The target was a response regulator from Algimonas.

Target sequence: MMTETNKKQRLRVIVVEDDAFIALDIEDVLLGADFDVIGCFSNVNDTLALLDQTRPDFALLDYNLGKETSVPIARRLLTLSIPFMFLSGQTRDVVLEDFDDEYPVMGKPFRPSQLISEVETLVQT

Starting binder sequence: PERLIELLRIMRERADELFEGEVRERAVRGLDEQIENLQNGEFDARGVFNALRPIYDQRNEGPKHRELYNIMVEFILQFREEARAQ

Computed backbone of the complex, before any changes:
Amino acid sequence: MMTETNKKQRLRVIVVEDDAFIALDIEDVLLGADFDVIGCFSNVNDTLALLDQTRPDFALLDYNLGKETSVPIARRLLTLSIPFMFLSGQTRDVVLEDFDDEYPVMGKPFRPSQLISEVETLVQT
Amino acid sequence: PERLIELLRIMRERADELFEGEVRERAVRGLDEQIENLQNGEFDARGVFNALRPIYDQRNEGPKHRELYNIMVEFILQFREEARAQ
């Protein structure tokens, strides 16, 4: 049985990934590490609609969402001061002038422990 | 969970027809295990992920493989909705 204090420490996360199989993996890993996955989206518009109504503690953004990138989501998160991390099939090739290439990027494929470690670093700072 | 089980059965039948050798045996066994889990009311996302891996891995092998992948996507979306409701 979780204590009231443990429930208050459960961080709220959104996941933006257009591949349903990968999204299933990410969501399960996060839930297993006691994060609250409040949204899992495959496109920019649905994600922005959620951000208009609620505020996650952090976000995981697949850089490529098929016909579009997640850059508009990242820009919105910056204006809201919400931390985020990019996921990329090509590690370190995400280049955004507004970001100065200093935002965290994690490569795909990834291990569950790697994902959790990077998320914990993200939310600690 | 009747729709989820129906989709797993469709995927199982198509994987058995489409895959060969050890890949086929693993896919069919994994899907049968997940059908049983759902029949028992168990929502095991890790087990589902592992059972679907052969379908994901083979998704680009041809049009029938892609069709099976599309069924898998429909299943996953509904599975996540129903699992959240638990």
């Amino acid at each position: 049985m979780m204590t009231e204090t443990n429930k208050k420490q459960r961080l709220r996360v959104i996941v933006v990934e257009d591949d349903a199989f990968i999204a299933l993996d990410i969501e399960d890993v996060l839930l297993g590490a006691d994060f609250d996955v409040i949204g899992c989206f495959s496109n920019v518009n649905d994600t922005l609609a959620l951000l208009d109504q609620t505020r996650p503690d952090f976000a995981l953004l697949d850089y490529n969402l098929g016909k579009e990138t997640s850059v508009p989501i990242a820009r919105r998160l910056l204006t809201l001061s919400i931390p985020f991390m990019f996921l990329s099939g090509q590690t370190r090739d995400v280049v955004l002038e507004d970001f100065d290439d200093e935002y965290p990027v994690m490569g795909k494929p990834f291990r569950p422990s790697q994902l959790i470690s990077e998320v914990e670093t993200l939310v600690q700072t | 969970p009747e729709r989820l089980i129906e989709l797993l059965r469709i995927m199982r039948e198509r994987a058995d027809e489409l895959f060969e050798g050890e890949v086929r045996e693993r896919a069919v066994r994994g899907l049968d295990e997940q059908i049983e889990n759902l029949q028992n009311g168990e929502f095991d996302a890790r087990g589902v992920f592992n059972a679907l891996r052969p379908i994901y891995d083979q998704r680009n092998e041809g049009p029938k493989h892609r069709e099976l992948y599309n069924i898998m996507v429909e299943f996953i979306l509904q599975f996540r909705e129903e699992a959240r409701a638990q």

All structures and binding effects here were model predictions, and experiments might show otherwise.

The first candidate carried R80->E, which pushed predicted binding sharply downward. In the parent sequence, R80 on binder helix 4 had formed a salt bridge with target E27 and rested against target L24 and C40. The variant could not be placed reliably on the target. Reversing the charge probably turned attraction to E27 into repulsion, so R80 stayed.

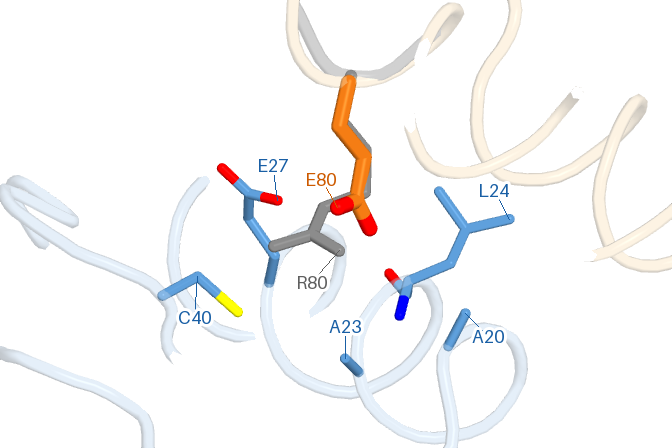
R80->E laid onto the parent's pose near target L24, E27 and C40, with the old side chain gray, the new one orange and target residues blue. Throughout, dashed lines are the polar contacts of just the one model drawn; the text follows the consensus of the predictions, so the two can differ.

A45->H, R46->Y and R80->V together made a looser binder than the parent sequence, by prediction. On binder helix 3, H45 kept alanine's contact with target D28 and also reached L31. However, Y46 only grazed D28, where arginine had formed salt bridges with target D25 and D28, and V80 touched target E27 without pairing with its charge. The lost charge pairs plausibly outweighed the added contact, and none of the substitutions was kept.

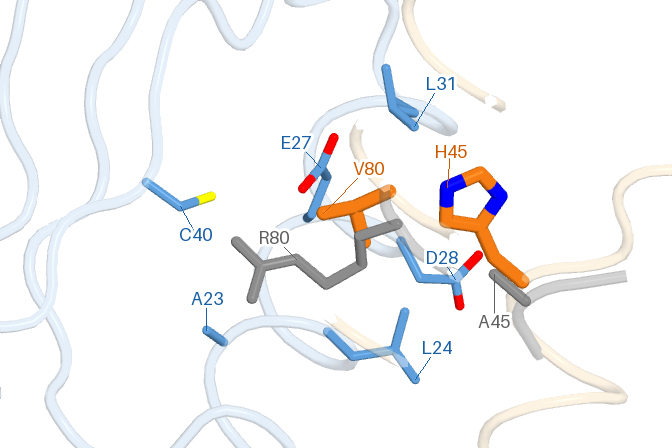
R80->V and A45->H beside target L24, E27, D28 and L31.

Against the parent sequence, the candidate with F49->M, I76->Y and R84->M lost heavily on predicted affinity, and its position on the target was uncertain. Binder F49 had lain against target F21 and D25, I76 against target A20, F21 and L24, and R84 had paired with target E27. Tyrosine may have crowded the hydrophobic patch, and methionine could not replace a salt bridge, but these effects were not separated.

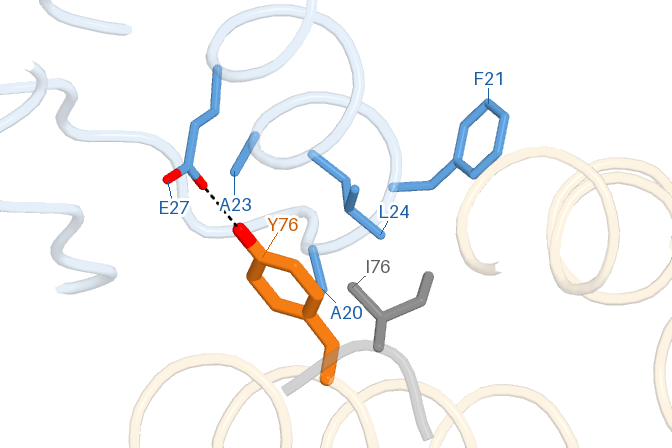
I76->Y among target A20, F21 and L24.

After R46->L, F49->Y and Y56->G, the binder showed a large loss in computed affinity and had no dependable bound structure. Leucine removed the charge facing target D25 and D28, tyrosine added a hydroxyl to the ring beside target F21, and glycine removed another of F21's partners. Glycine also tends to destabilize helices, so several causes were possible.

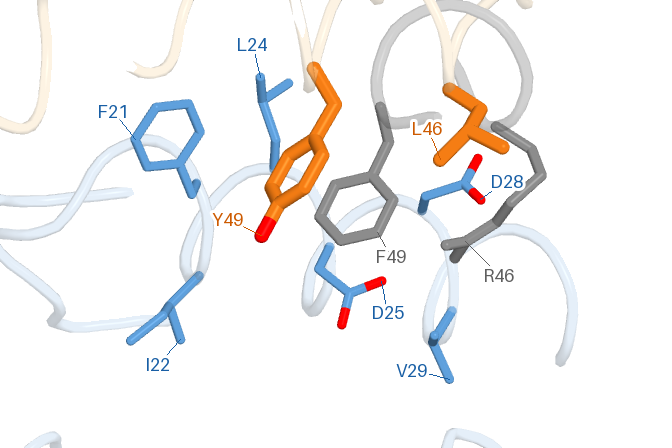
F49->Y and R46->L near target F21, D25 and D28.

R46->T alone was predicted to bind far worse than the parent sequence, and no credible complex emerged. Threonine is short and neutral, so it could not reproduce arginine's salt bridges with target D25 and D28. This single substitution suggested that the long, basic side chain helped anchor helix 3.

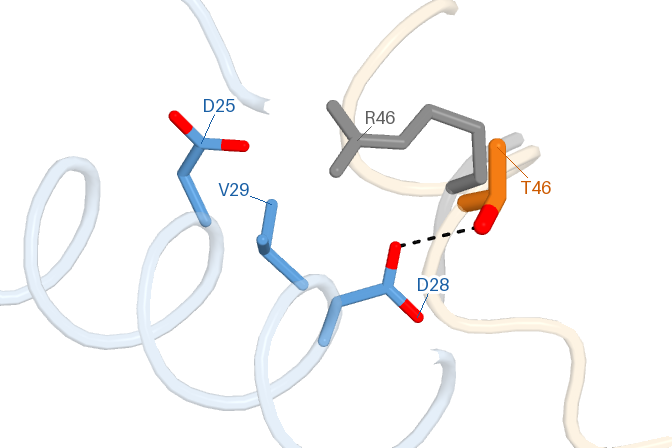
R46->T facing target D25 and D28.

When R46->K, V73->L and R80->I were tried, modelled binding dropped steeply and the binder's placement became unreliable. Lysine preserved the charge near target D25 and D28 but lacked arginine's broad hydrogen-bonding group. Leucine added bulk where valine had met target A20, and isoleucine gave up the salt bridge to target E27. Any of these could have contributed.

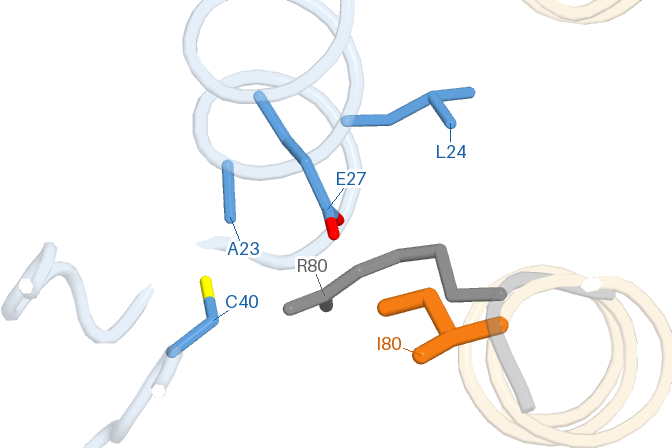
R80->I laid onto the parent's pose near target L24, E27 and C40.

The combination of F49->L, R53->Q and R80->Q pushed predicted binding upward. Binder L49 retained the contacts with target F21 and D25 and added L24, while Q53 lay against F21 as arginine had. Q80 stayed beside target L24 and exchanged the salt bridge to E27 for a hydrogen bond, so a positive charge appeared dispensable there. Binder Y56 also gained contact with target D19. This candidate became the parent sequence, although the comparison did not apportion the gain.

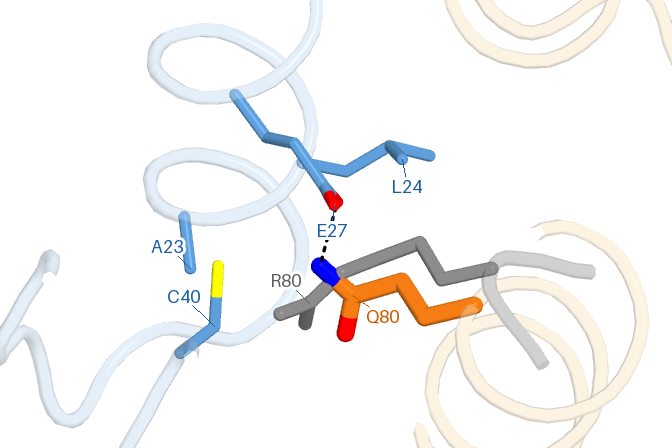
R80->Q beside target L24, E27 and C40.

The reversion L49->F made the binder much looser than the new parent sequence, according to the model. Phenylalanine still touched target F21 and D25 but lost L24, and binder Y56 picked up target I22. With both glutamines unchanged, this isolated the value of leucine, whose branched side chain probably fitted between F21 and L24 better than a flat ring. L49 was retained.

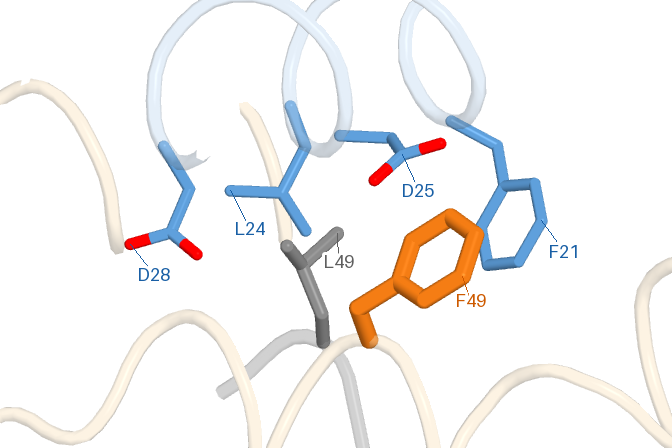
L49->F among target F21, L24 and D25.

Against the parent sequence, the A45->R variant won on predicted affinity. Alanine had reached only target D28, whereas arginine extended across target L24, E27, D28 and L31 and formed a salt bridge with E27. Its long hydrocarbon stem and charged tip seemed well suited to a helix face that mixed leucines with acids. R45 was carried forward into the parent sequence.

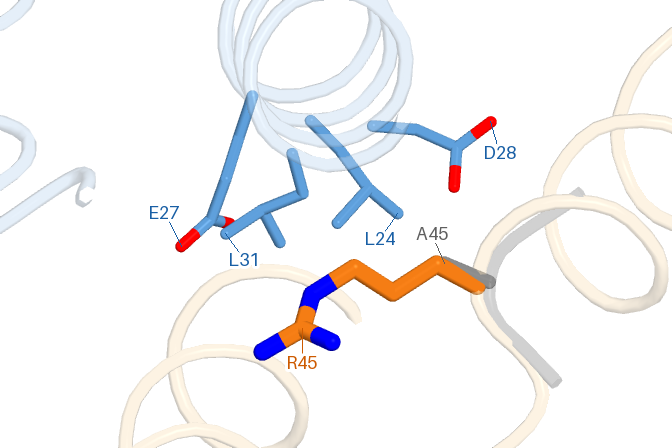
A45->R beside target L24, E27, D28 and L31.

After V73->P, the binder showed a large loss in expected affinity relative to the parent sequence. Valine had only brushed target A20, and proline made no lasting contact. More tellingly, binder R45 lost its salt bridge to target E27 and its contact with L24, and binder Y56 lost the hydrogen bond it had by then formed with target D19. Proline lacks a backbone amide hydrogen and probably distorted helix 4, shifting the wider interface.

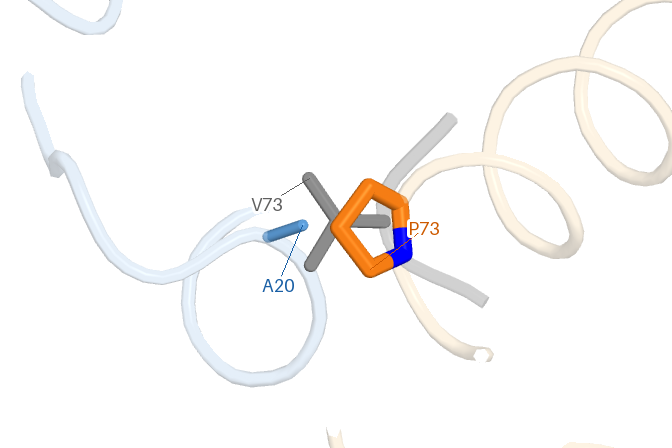
V73->P near target A20.

F79->A was also predicted to bind far worse than the parent sequence. The phenylalanine on binder helix 4 had covered target L24, which alanine no longer reached. Binder R45 gained a salt bridge with target D28 but left L31, and Y56 lost its hydrogen bond to target D19. Removing the ring likely let the binder settle into a poorer fit, for which the new charge pair did not compensate.

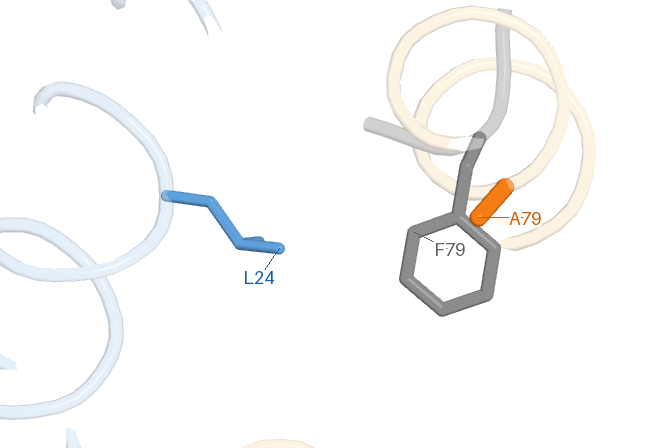
F79->A opposite target L24.

With R46->Y, L49->R and I76->A, modelled binding fell sharply and no trustworthy complex was obtained. The candidate gave up the salt bridges to target D25 and D28, put a charge beside hydrophobic target F21 and L24, and shrank the side chain covering target A20, F21 and L24. Polar and hydrophobic contacts were disturbed together, so no single cause could be assigned.

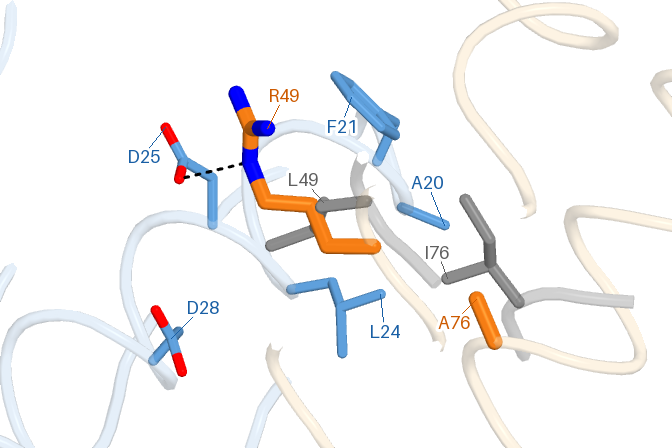
L49->R and I76->A around target A20, F21, L24 and D25.

F79->L pushed predicted binding far downward. Leucine still touched target L24, but binder R45 lost target L24 and L31, and R46 lay less closely against target D28. Taken with the alanine result, this suggested that hydrophobicity alone was insufficient and that the full ring helped hold neighboring side chains in place. F79 stayed.

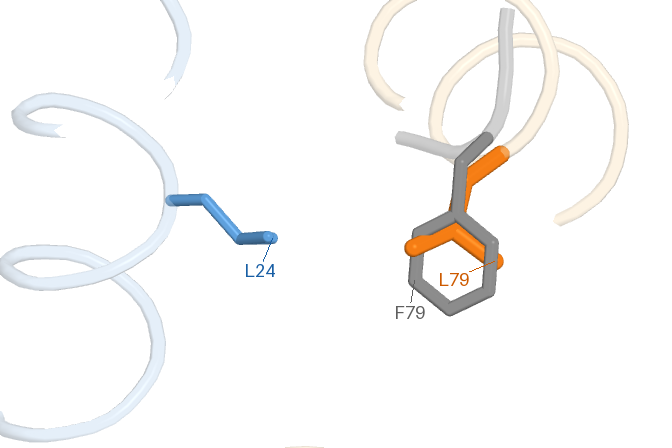
F79->L against target L24.

R45->K made a much looser binder than the parent sequence, by prediction. Lysine kept the salt bridge to target E27 and the contacts with L24 and D28, but no longer reached L31. Binder F79 also came away from target L24, and Y56 from target D19. Since the charge was conserved, arginine's reach and flat guanidinium group probably mattered, and R45 was retained.

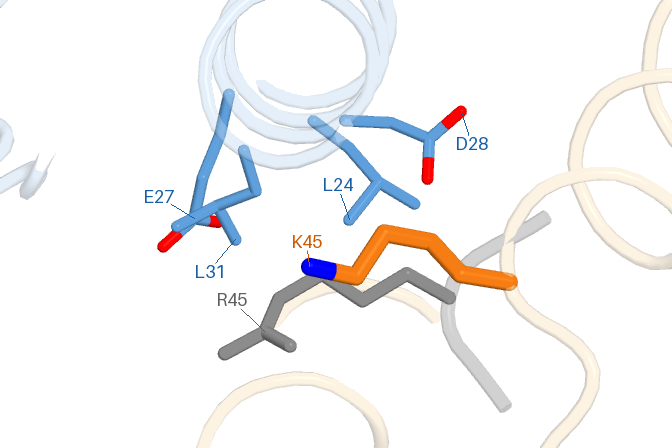
R45->K beside target L24, E27, D28 and L31.

Against the parent sequence, the candidate with L49->T, Y56->K and M72->F lost badly on computed affinity and could not be positioned with confidence. All the replaced binder residues had touched target F21. Threonine offered less hydrophobic surface, lysine removed the ring and hydroxyl that had engaged target F21 and D19, and phenylalanine stiffened a flexible contact. Their combined effect may have spoiled the fit around F21.

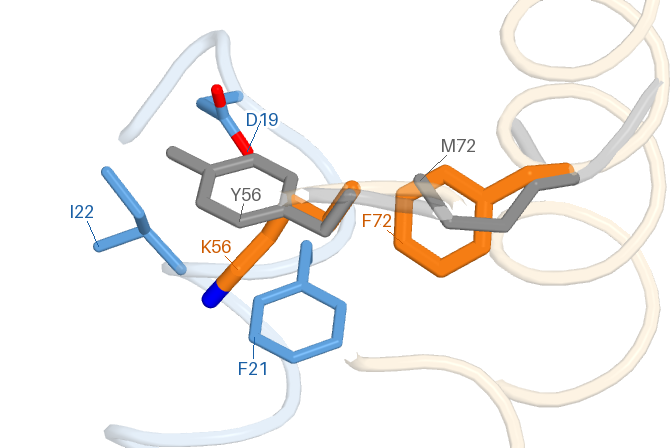
Y56->K and M72->F laid onto the parent's pose near target D19 and F21.

After R46->I, the binder showed a large loss in predicted affinity, with no well-defined bound arrangement. Like threonine, isoleucine offered no charge to target D25 and D28. The result reinforced the inference that these acids favored arginine, even with another arginine next door at binder position 45.

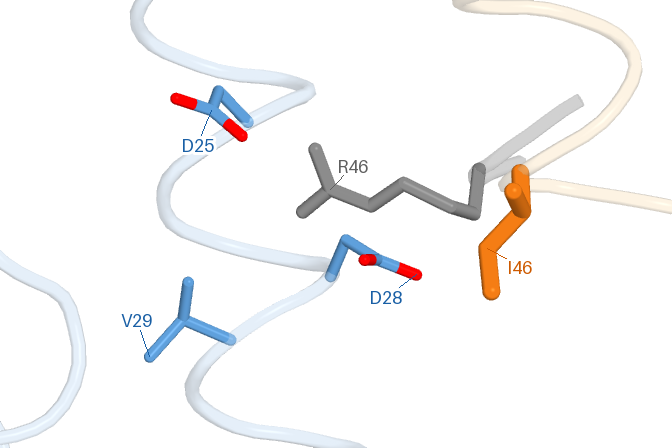
R46->I facing target D25 and D28.

The candidate with R46->K, L49->F and Y56->K was computed to bind far worse than the parent sequence, and its docking was uncertain. It altered the partner of target D25 and D28, restored a ring already disfavored beside target F21, and removed the tyrosine that bonded to target D19. Because L49->F had been costly by itself, the result said little about either lysine.

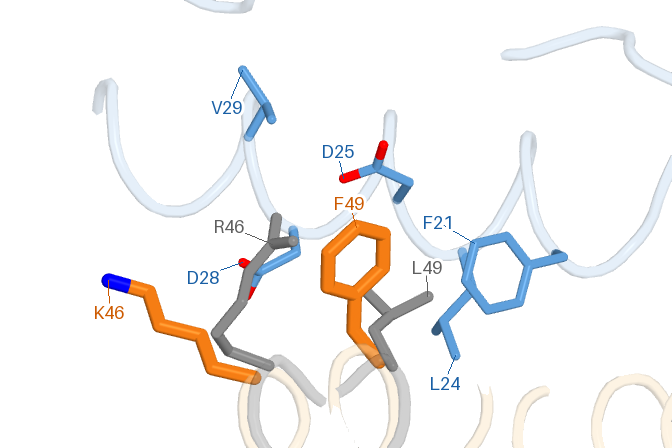
L49->F and R46->K laid onto the parent's pose near target F21, L24, D25 and D28.

When L52->F, Y69->F and L77->V were tried, modelled binding dropped steeply and no convincing complex remained. Binder L52 had rested against target F21, whereas Y69 and L77 had only skimmed target D19 and A20, respectively. A larger residue at 52 may have crowded F21, or the binder's own core may have suffered, but the contacts did not settle the matter.

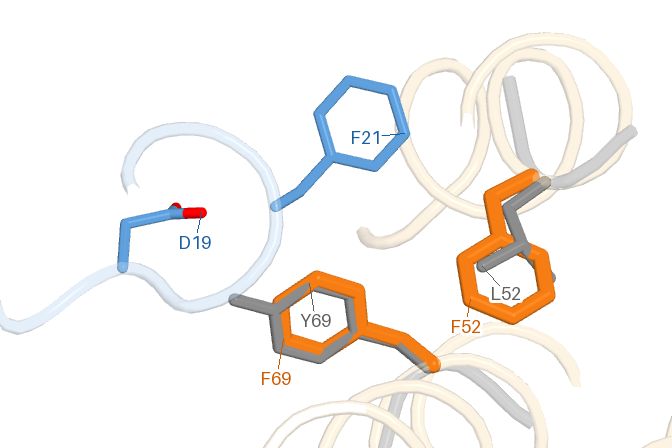
L52->F and Y69->F near target D19 and F21.

V28->I, R45->P and Q80->R together pushed predicted binding downward. Position 28, on binder helix 2, made no sustained target contact in either form. P45 touched only target D28, giving up L24, L31 and the salt bridge to E27. R80 formed a salt bridge with E27 in place of glutamine's hydrogen bond, but this apparently did not offset the loss of R45. The parent sequence was kept.

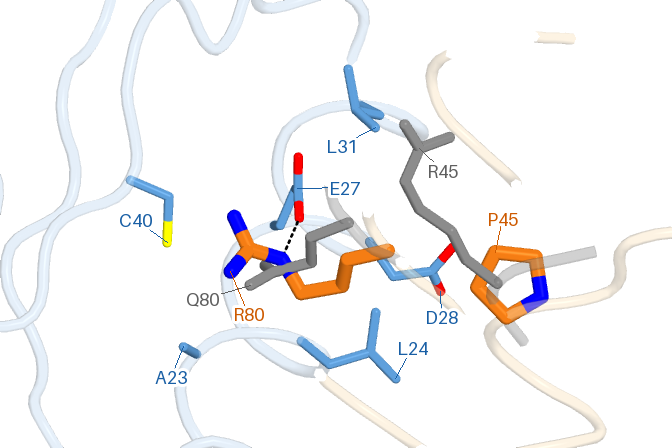
Q80->R and R45->P around target L24, E27, D28 and L31.

The best design therefore carried A45->R, F49->L, R53->Q and R80->Q. It was predicted to bind far better than the starting design, through a confidently modelled interface.

Final binder sequence: PERLIELLRIMRERADELFEGEVRERAVRGLDEQIENLQNGEFDRRGVLNALQPIYDQRNEGPKHRELYNIMVEFILQFQEEARAQ

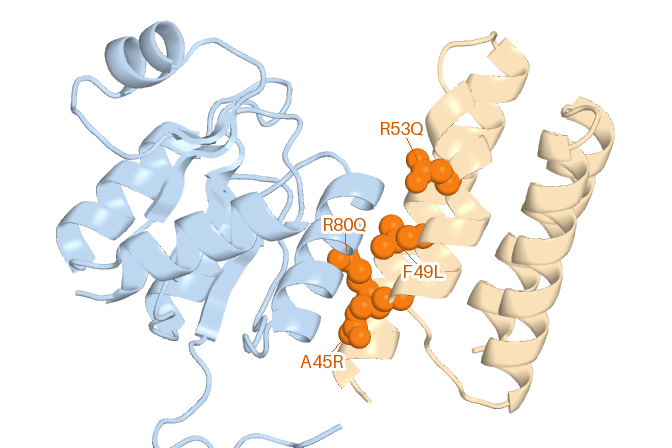
The final complex, with the target pale blue, the binder pale orange and the side chains that differed from the start shown as orange spheres.

Overall, the predictions favored a binder whose helices 3 and 4 fitted closely around target F21 and L24. Leucine was preferred at binder position 49 and phenylalanine at 79. Hydrophobic L52, M72 and I76 completed this patch together with Q53 and Y56, the latter also hydrogen bonding to target D19, although none of these was tested alone.

Along the target's acidic edge, the predictions favored arginine at binder position 46 for D25 and D28, and arginine at 45 to pair with E27 while covering L24 and L31. Binder R84 supplied another salt bridge to E27, and a neutral hydrogen-bond donor, glutamine, was sufficient at 80. The changes to avoid were an acid at 80, an uncharged residue at 46, lysine in place of R45, phenylalanine at 49, a smaller side chain at 79 and proline within helix 4.